Target, an REase AHJR-like domain-containing protein from candidate division MSBL1: MSKKARSGHSQSRHDRKVREIARKYELKGYDVKADDVPDFSDPGSIHGKVPDVIAEKNGHTTVVEVETEDSVGTKRDKKQRREFKRWTGRKNTRHFKREVI

Starting antibody Fv: VH: QVQLLESGGKLVKPGGSLRLSCAASGFDFDDFAMIWIRQAPGKGLEWISYITRSSSNKIYADSLMGRFTISRDNAKNSLYLQMNSLRTEDTAVYYCARPSMYEGPDENDEVFEVHWGQGTLVTVSS VL: DIVMTQSPLSLPVTPGEPASISCRSSQSLLLSKNLNFLEWYLQKPGQSPQLLIYLASNRASGVPDRFSGSGSGTDFTLKISRVEAEDAGVYYCMQLVQIRITFGGGTKVEIK

Predicted complex (target, then binder):
């Protein structure tokens, strides 16, 4: 089953939202890693999937995923959500947030 | 009340070194990234360096050409700027600053701003 | 880096008259719907810069309503409807989109 790629418009909206989320967390004092955002370190992978944003403060870690309407419900989206929810569910100091735009 | 107080600015000869300090109070210093900004006499504002709350990432303006080092001591609520190989163009007021974001009066409003110290004057001259 | 360009560089104003300052960015400062990471600061002589406008159009606490900000994307304007003597100083626009924050070159407002 093939995964649908985002349109150029949806990719631009996704990237702007990721940049906004990363900057907002950083301005609130979190240690932030963000995928393909200038001046932020790459977040690495969690169970083989790269999250859009990881924000850490006071021992708590928040994983944030941004999804556009044209990629919601795809096989890739479902796999990513499952893996990130599994990782965050292993500790009460880990949190998963999803932003659908 | 957020307070940032810079110190250590003085007259230094070209090629010299100088360490600036910034004492922070009125907030949880180790929860925030910090920056240095400078302003040459009669000139505009220039961001020069940034450090994360844990010192895990440090970023410098290209204009510094590797001559300055930002550091912090969270136990002392202090931010530092080590300045080496000073040049006349480094003459400026140096500001310690905290970029931050908080909720405004309306719960849906977010305010973000840079909180500034008073500045300390560094003069590099023969 | 995002380059910020202000105009004019110098603005002599008669008290009671309006003033307008332009700021243009080399990249869009619009990150989400109507959220522009653009601020205006006033630096009075001998003082640190003080926040006037955040998110392009919102007045900071204690800023008189004669100050207003507008614009989106790459073009922004600060207006003072009736300039008062206390408004003298250098006005800067600043972007917060990047960690490497950048400033406009400044606009010196002088009371004539």
């Amino acid at each position: 089953m093939s995964k649908k790629a985002r349109s150029g418009h949806s990719q631009s909206r996704h990237d702007r939202k990721v940049r906004e989320i990363a900057r907002k967390y950083e301005l609130k004092g979190y240690d932030v890693k963000a995928d393909d955002v200038p001046d932020f370190s790459d977040p690495g992978s969690i169970h083989g999937k790269v999250p859009d944003v990881i924000a850490e403060k006071n021992g708590h870690t928040t994983v944030v995923e941004v999804e556009t309407e044209d990629s919601v419900g795809t096989k890739r989206d479902k796999k990513q959500r499952r893996e990130f929810k599994r990782w965050t569910g292993r500790k009460n100091t880990r949190h998963f947030k999803r932003e659908v735009i | 009340q957020v307070q940032l107080l810079e110190s250590g600015g003085k007259l230094v000869k070209p090629g010299g070194s100088l360490r600036l300090s910034c004492a922070a109070s009125g907030f949880d210093f180790d929860d925030f990234a910090m920056i240095w900004i400078r302003q040459a006499p009669g000139k505009g504002l220039e961001w020069i360096s940034y450090i994360t709350r844990s010192s895990s990432n440090k970023i410098y303006a290209d204009s510094l050409m590797g001559r300055f080092t930002i550091s912090r001591d969270n136990a002392k609520n202090s931010l530092y700027l080590q300045m080496n190989s000073l040049r006349t163009e480094d003459t400026a007021v140096y500001y310690c600053a905290r970029p931050s974001m908080y909720e405004g009066p309306d719960e849906n409003d977010e305010v973000f701003e840079v909180h500034w110290g008073q500045g300390t004057l560094v003069t590099v001259s023969s | 880096d995002i380059v910020m360009t202000q105009s004019p560089l110098s603005l002599p104003v008669t008290p009671g008259e309006p003033a307008s300052i332009s700021c243009r960015s080399s990249q869009s400062l619009l990150l989400s719907k109507n959220l522009n990471f653009l601020e205006w600061y006033l630096q009075k002589p001998g003082q640190s810069p003080q926040l006037l406008i955040y998110l392009a159009s919102n007045r900071a606490s204690g800023v008189p309503d004669r100050f207003s900000g507008s614009g989106s994307g790459t073009d922004f304007t600060l207006k003072i409807s009736r300039v008062e003597a206390e408004d003298a100083g250098v006005y800067y626009c600043m972007q917060l989109v990047q960690i490497r924050i950048t400033f406009g070159g400044g606009t010196k407002v002088e009371i004539k």

The site combined a charged helical stretch of the target, from R16 to K28, with the adjoining G29, Y30 and D31, the P38 to F40 loop, and K57 and N58. Initially, VL lay against the helix and the loop around target D39, while VH covered the end of the helix and reached target D31 and K57. Residues are numbered sequentially along each chain, without an antibody numbering scheme.

Every structure and binding effect described here was computed, and none was measured. Each design was compared with the baseline, the best sequence up to that point.

The first design, VL Q98->R in CDR-L3, was predicted to improve binding. Glutamine had offered only a backbone hydrogen bond to target R23. Arginine kept it, packed against target P38 and D39, and formed a salt bridge with D39, while VL I99 and R100 gained backbone hydrogen bonds to that same aspartate. Anchoring this acidic loop apparently outweighed the nearby positive charge of target R19. The design became the baseline.

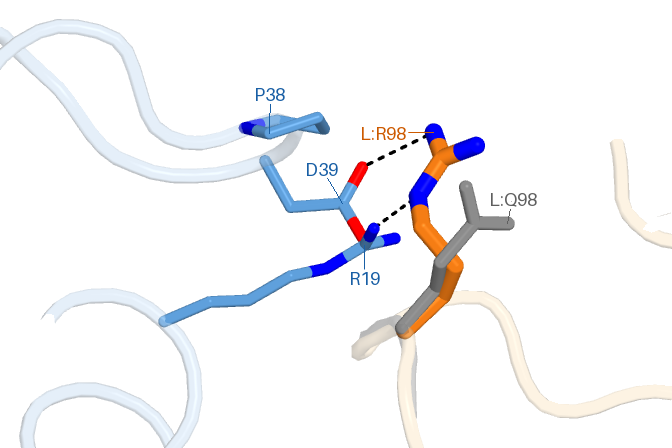
VL Q98->R beside target R19, P38 and D39, with the old side chain gray, the new one orange and target residues blue. Each close-up shows one of several predicted models, with close polar atoms joined by dashes; the text goes by what most predictions agree on, which may be fewer bonds.

With VH T52->N in CDR-H2, predicted affinity was higher. Threonine had only grazed target D31, whereas asparagine, whose amide reaches farther, hydrogen-bonded to it. Nearby, VH R53 traded a hydrogen bond to the target G29 backbone for one to target N58, and VH N57 bonded to the target D39 backbone. The substitution was carried forward.

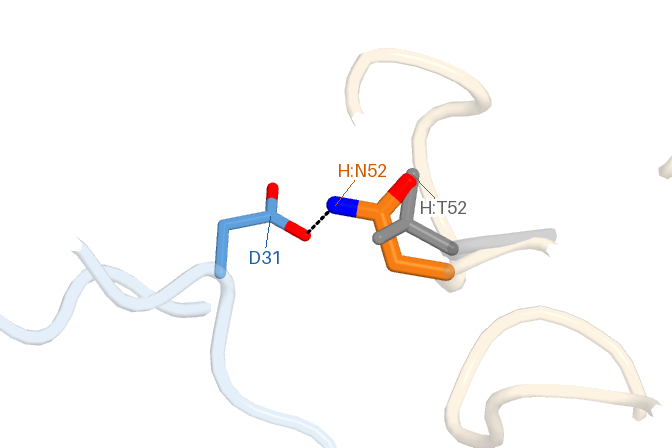
VH T52->N with target D31.

VL R98->K weakened the modelled interaction. Lysine retained the backbone bond to target R23 but lost the salt bridge and packing at the loop, and the neighboring backbone bonds to target D39 went too. Positive charge alone seemed insufficient, perhaps because arginine's longer, flat-ended side chain can bond and pack at once. Arginine stayed.

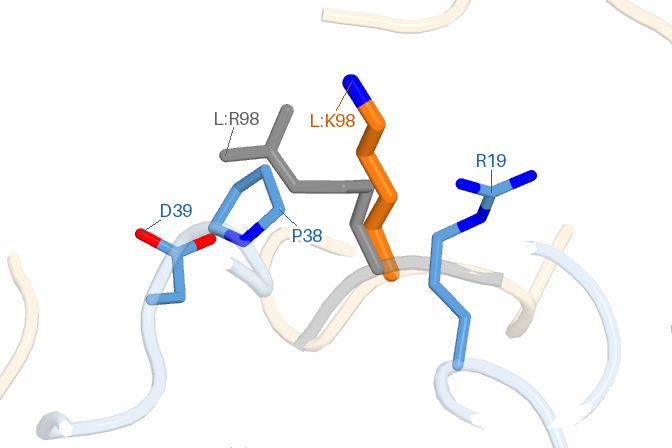
VL R98->K with target R19, P38 and D39.

Combining VH D31->N with VH N52->L came out far behind in the prediction. In the baseline, VH D31 rested against target K57 and VH N52 bonded to target D31. The variant could not be placed reliably on the target, so its contacts are unknown. Removing a negative charge near lysine and putting a hydrocarbon near aspartate could each be costly, but their effects could not be separated. Neither was kept.

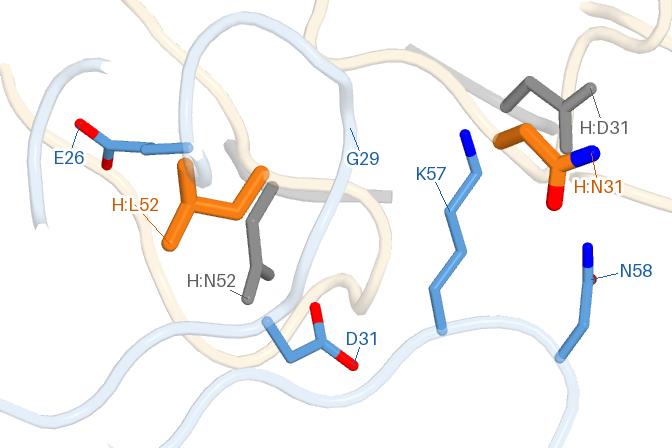
VH D31->N and N52->L with target E26, G29, D31, K57 and N58.

VH M101->G in CDR-H3 was predicted to impair binding. Methionine had packed against target K24 and L27 and shared a backbone hydrogen bond with L27, which glycine hardly reached. The antibody shifted, and the salt bridge from VH E110 to target K24 was lost. The long nonpolar side chain probably helped seat CDR-H3 on the helix, and it was retained.

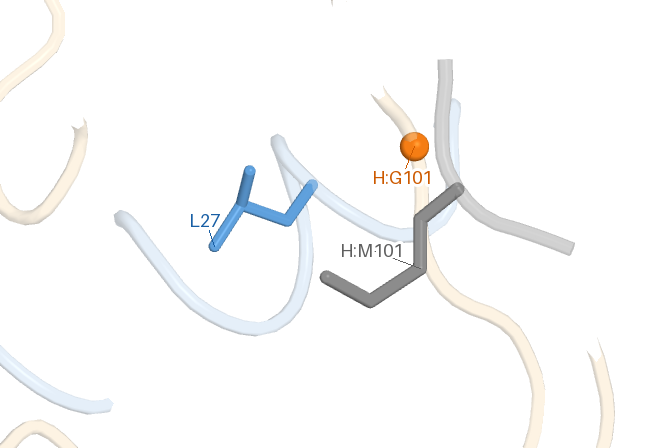
VH M101->G near target L27, with the old binder laid onto the new pose.

The pair VH A33->H and VL S32->G came out ahead in the prediction. In CDR-H1, alanine had scarcely met target E26, but histidine packed against E26 and G29 and hydrogen-bonded to the target backbone at E26 and Y30. In CDR-L1, serine's backbone bond to target E20 gave way to glycine backbone bonds with target R16, while VL L31 gained packing on target R19 and VL L35 on E20. A few CDR-H2 contacts were lost. Histidine plausibly filled a gap and glycine let its loop settle closer, although neither can be credited alone. Both entered the baseline.

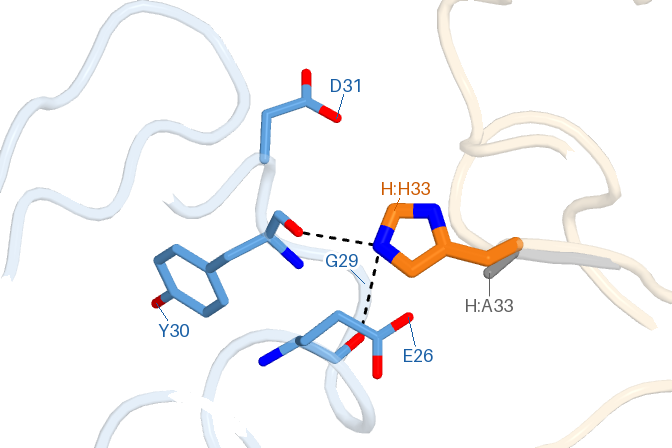
VH A33->H with target E26, G29, Y30 and D31.

Predicted affinity was lower with VL G32->Y. The ring packed against target E20 and K24, but the backbone bonds to target R16 disappeared, suggesting that bulk here prevented the loop's close approach. Glycine remained.

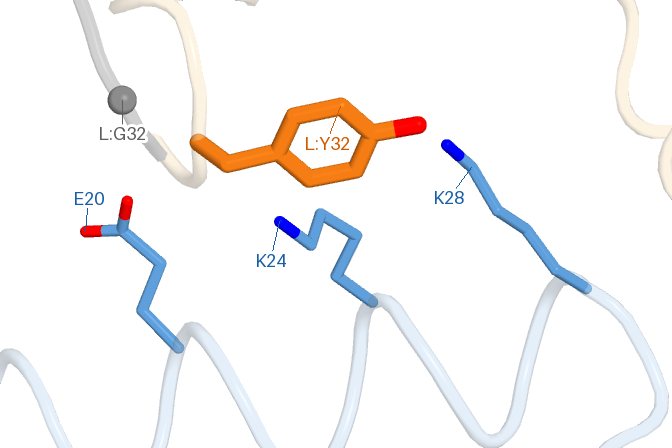
VL G32->Y with target E20, K24 and K28, the old binder laid onto the new pose.

VH E103->D in CDR-H3 was predicted to be neutral. Glutamate had no lasting target contact, and aspartate formed a salt bridge with target K57. However, the pose moved, VH D31 left K57, and VH M101 lost its packing on target K24 and its backbone bond to L27. Gains and losses may have cancelled, and the baseline was unchanged.

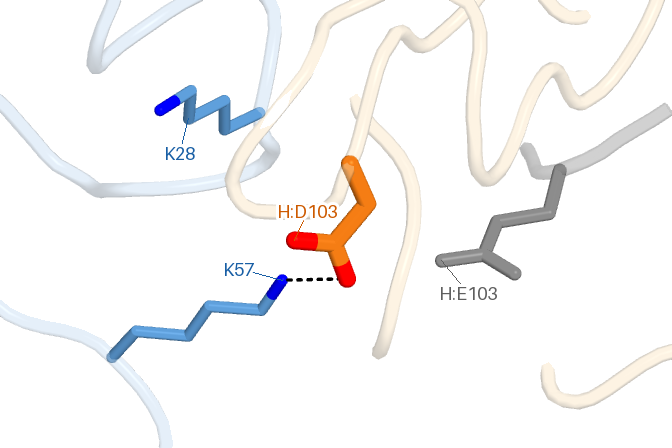
VH E103->D with target K28 and K57, the old binder laid onto the new pose.

Next door, VH G104->E left the modelled interaction about as strong as before. Glutamate reached target K28 from a position that had made no regular contact, but the pose shifted with the same losses at VH D31 and M101. Surface salt bridges often yield little because both charges must give up water, which may apply here. It was not adopted.

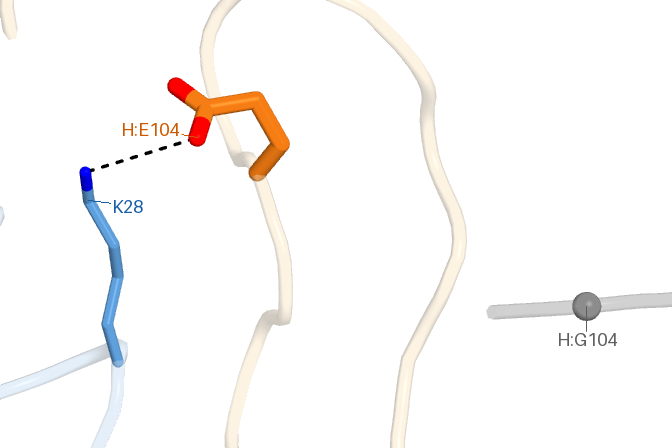
VH G104->E with target K28, the old binder laid onto the new pose.

Together, VH Y102->I and VL V97->Y were predicted to be strongly deleterious. VH position 102 had no persistent target contact with either residue, and VL position 97 only brushed target R19 and R23 in both cases. VH M101 and F112 lost packing on target K24, but the contacts do not explain so large a drop. Both substitutions were discarded.

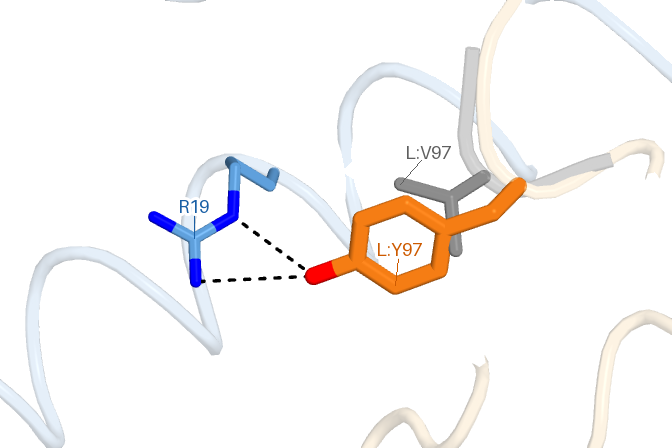
VL V97->Y with target R19.

For VH F112->Y in CDR-H3, predicted affinity was essentially unchanged. Phenylalanine had packed against target K24 and L27, whereas tyrosine, in a shifted pose, held no stable contact. That packing may therefore have been dispensable, or offset by contacts gained in CDR-H2. The baseline kept phenylalanine.

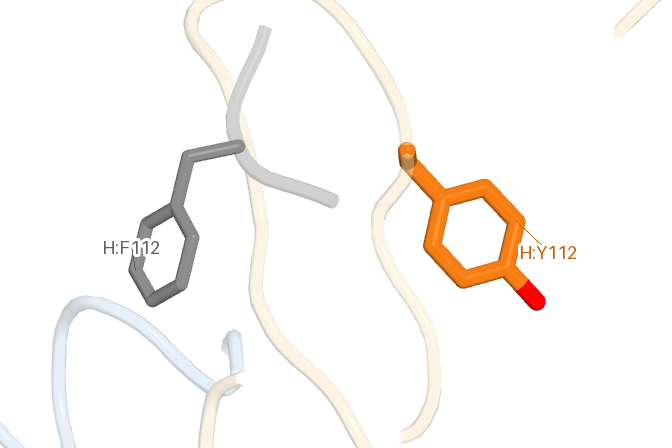
VH F112->Y, with the old binder laid onto the new pose and no target residue close enough to draw.

VH D28->T with VH D109->E made no appreciable difference to predicted binding. Neither position engaged the target consistently before or after, which fits the result, and neither substitution was retained.

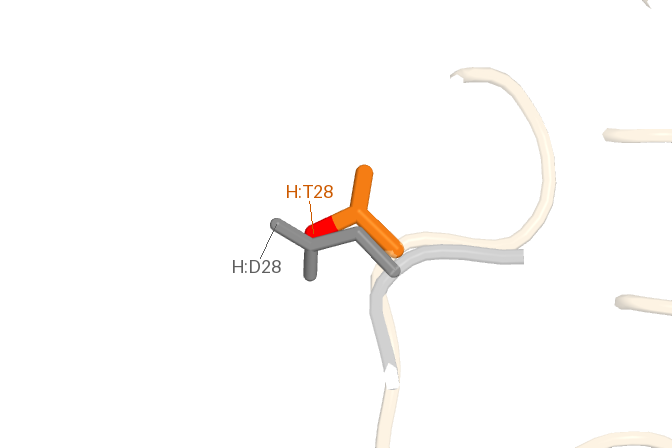
VH D28->T, with no target residue close enough to draw.

The modelled interaction became much weaker with VL V97->A and VL I99->D. Isoleucine had packed against target E26, D39 and F40 and made a backbone hydrogen bond to D39. Aspartate lost all of this and placed a negative charge near E26, and the pose shifted. Alanine lost only valine's marginal touch on target R19. Charge repulsion and lost packing at position 99 are the likelier cause, though that substitution was not tested alone. The baseline stood.

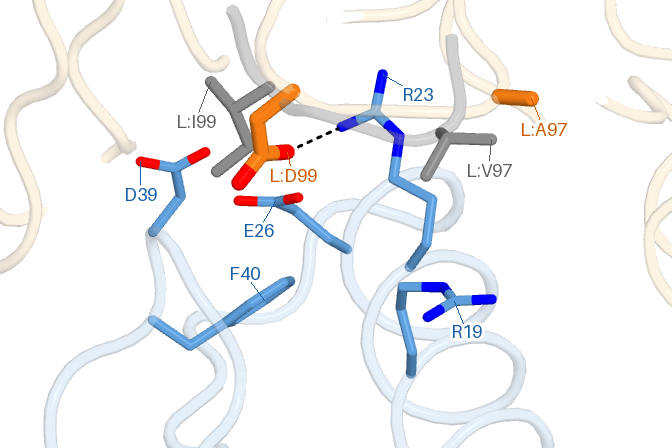
VL I99->D and V97->A with target R19, R23, E26, D39 and F40.

VL L31->Y with VL L35->Y fell behind in the prediction. Both leucines had packed against target E20, and VL L31 against R19 too. VL Y31 bonded to the E20 backbone and packed on E20 and K24, but VL Y35 lost contact, and VH M101 and F112 no longer packed on target K24. The rings may have fitted the helix less well than the leucines, which were kept.

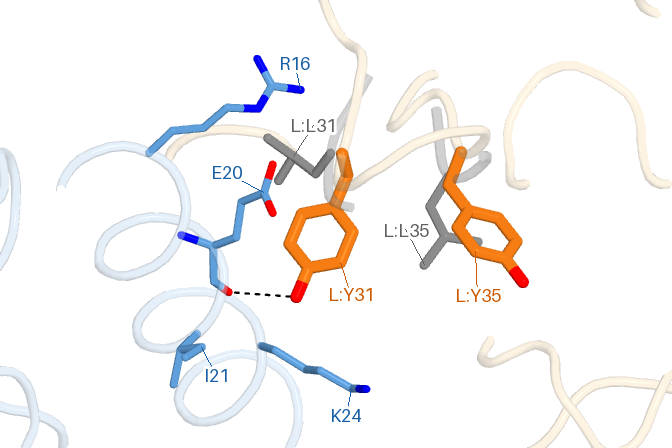
VL L31->Y and L35->Y with target R16, E20, I21 and K24, the old binder laid onto the new pose.

VH E110->D with VL G32->S was predicted to impair binding. The shorter acid paired with target K28 instead of K24. Serine bonded to target E20 in place of glycine's bonds to R16, and VL L31 and L35 lost their packing on target R19 and E20, respectively. This is consistent with a preference for glycine, but either substitution could have contributed. Neither was carried forward.

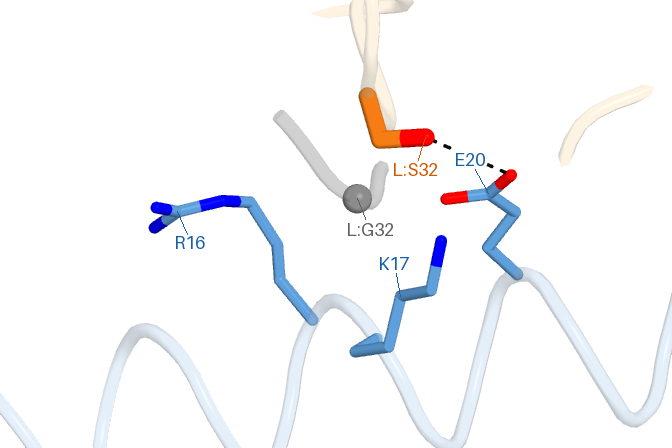
VL G32->S with target R16, K17 and E20.

Reverting VL R98->Q lowered predicted affinity. Glutamine preserved the backbone bond to target R23 but gave up the salt bridge with D39 and the packing on P38 and D39. Arginine's contribution thus appeared to persist alongside the later substitutions, and it stayed.

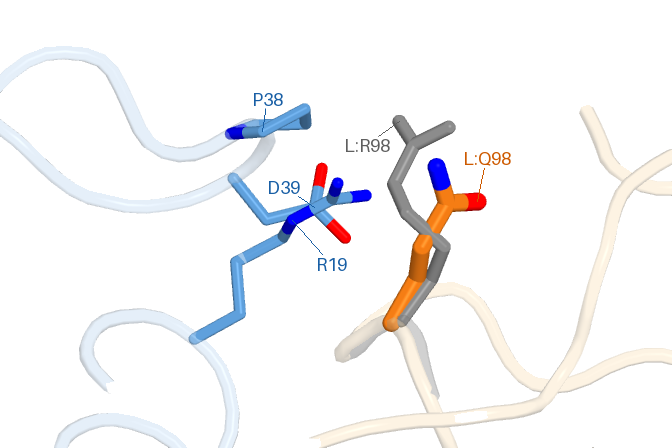
VL R98->Q with target R19, P38 and D39.

The best design overall carried VH A33->H, VH T52->N, VL S32->G and VL Q98->R. It came out far ahead of the start in the prediction, with a confidently modelled interface.

Final Fv: VH: QVQLLESGGKLVKPGGSLRLSCAASGFDFDDFHMIWIRQAPGKGLEWISYINRSSSNKIYADSLMGRFTISRDNAKNSLYLQMNSLRTEDTAVYYCARPSMYEGPDENDEVFEVHWGQGTLVTVSS VL: DIVMTQSPLSLPVTPGEPASISCRSSQSLLLGKNLNFLEWYLQKPGQSPQLLIYLASNRASGVPDRFSGSGSGTDFTLKISRVEAEDAGVYYCMQLVRIRITFGGGTKVEIK

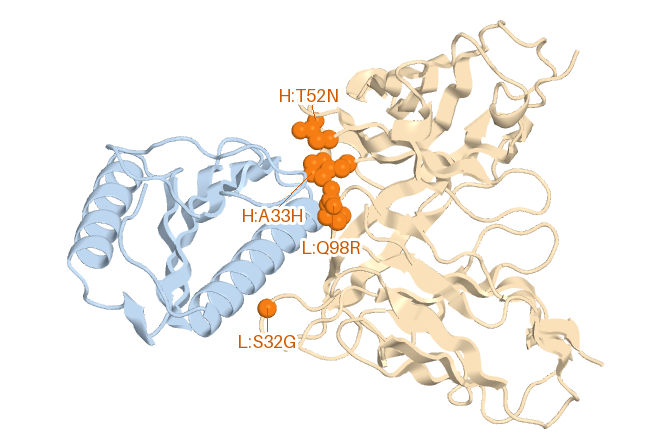
The final complex, with the target pale blue, the binder pale orange and the side chains that differ from the start as orange spheres.

Against this target, the predictions favor a binder that holds both the helix and the acidic residues beside it. At the target D39 loop, they prefer arginine at VL 98 to lysine or glutamine, alongside a nonpolar VL I99 and the salt bridge from VL R100. Target D31 suits a hydrogen-bond donor such as VH N52, and target L27 a long nonpolar side chain such as VH M101. On evidence that comes partly or wholly from paired substitutions, they also favor histidine at VH 33 against the end of the helix, glycine at VL 32 near target R16, leucines at VL 31 and 35, and glutamate at VH 110 facing target K24.

The predictions argue against bulk at VL 32, removing the side chain at VH 101 and, less certainly, negative charge at VL 99 near target E26. New salt bridges from CDR-H3 to target K28 or K57 brought no predicted gain, so an added contact is best judged together with whatever it displaces.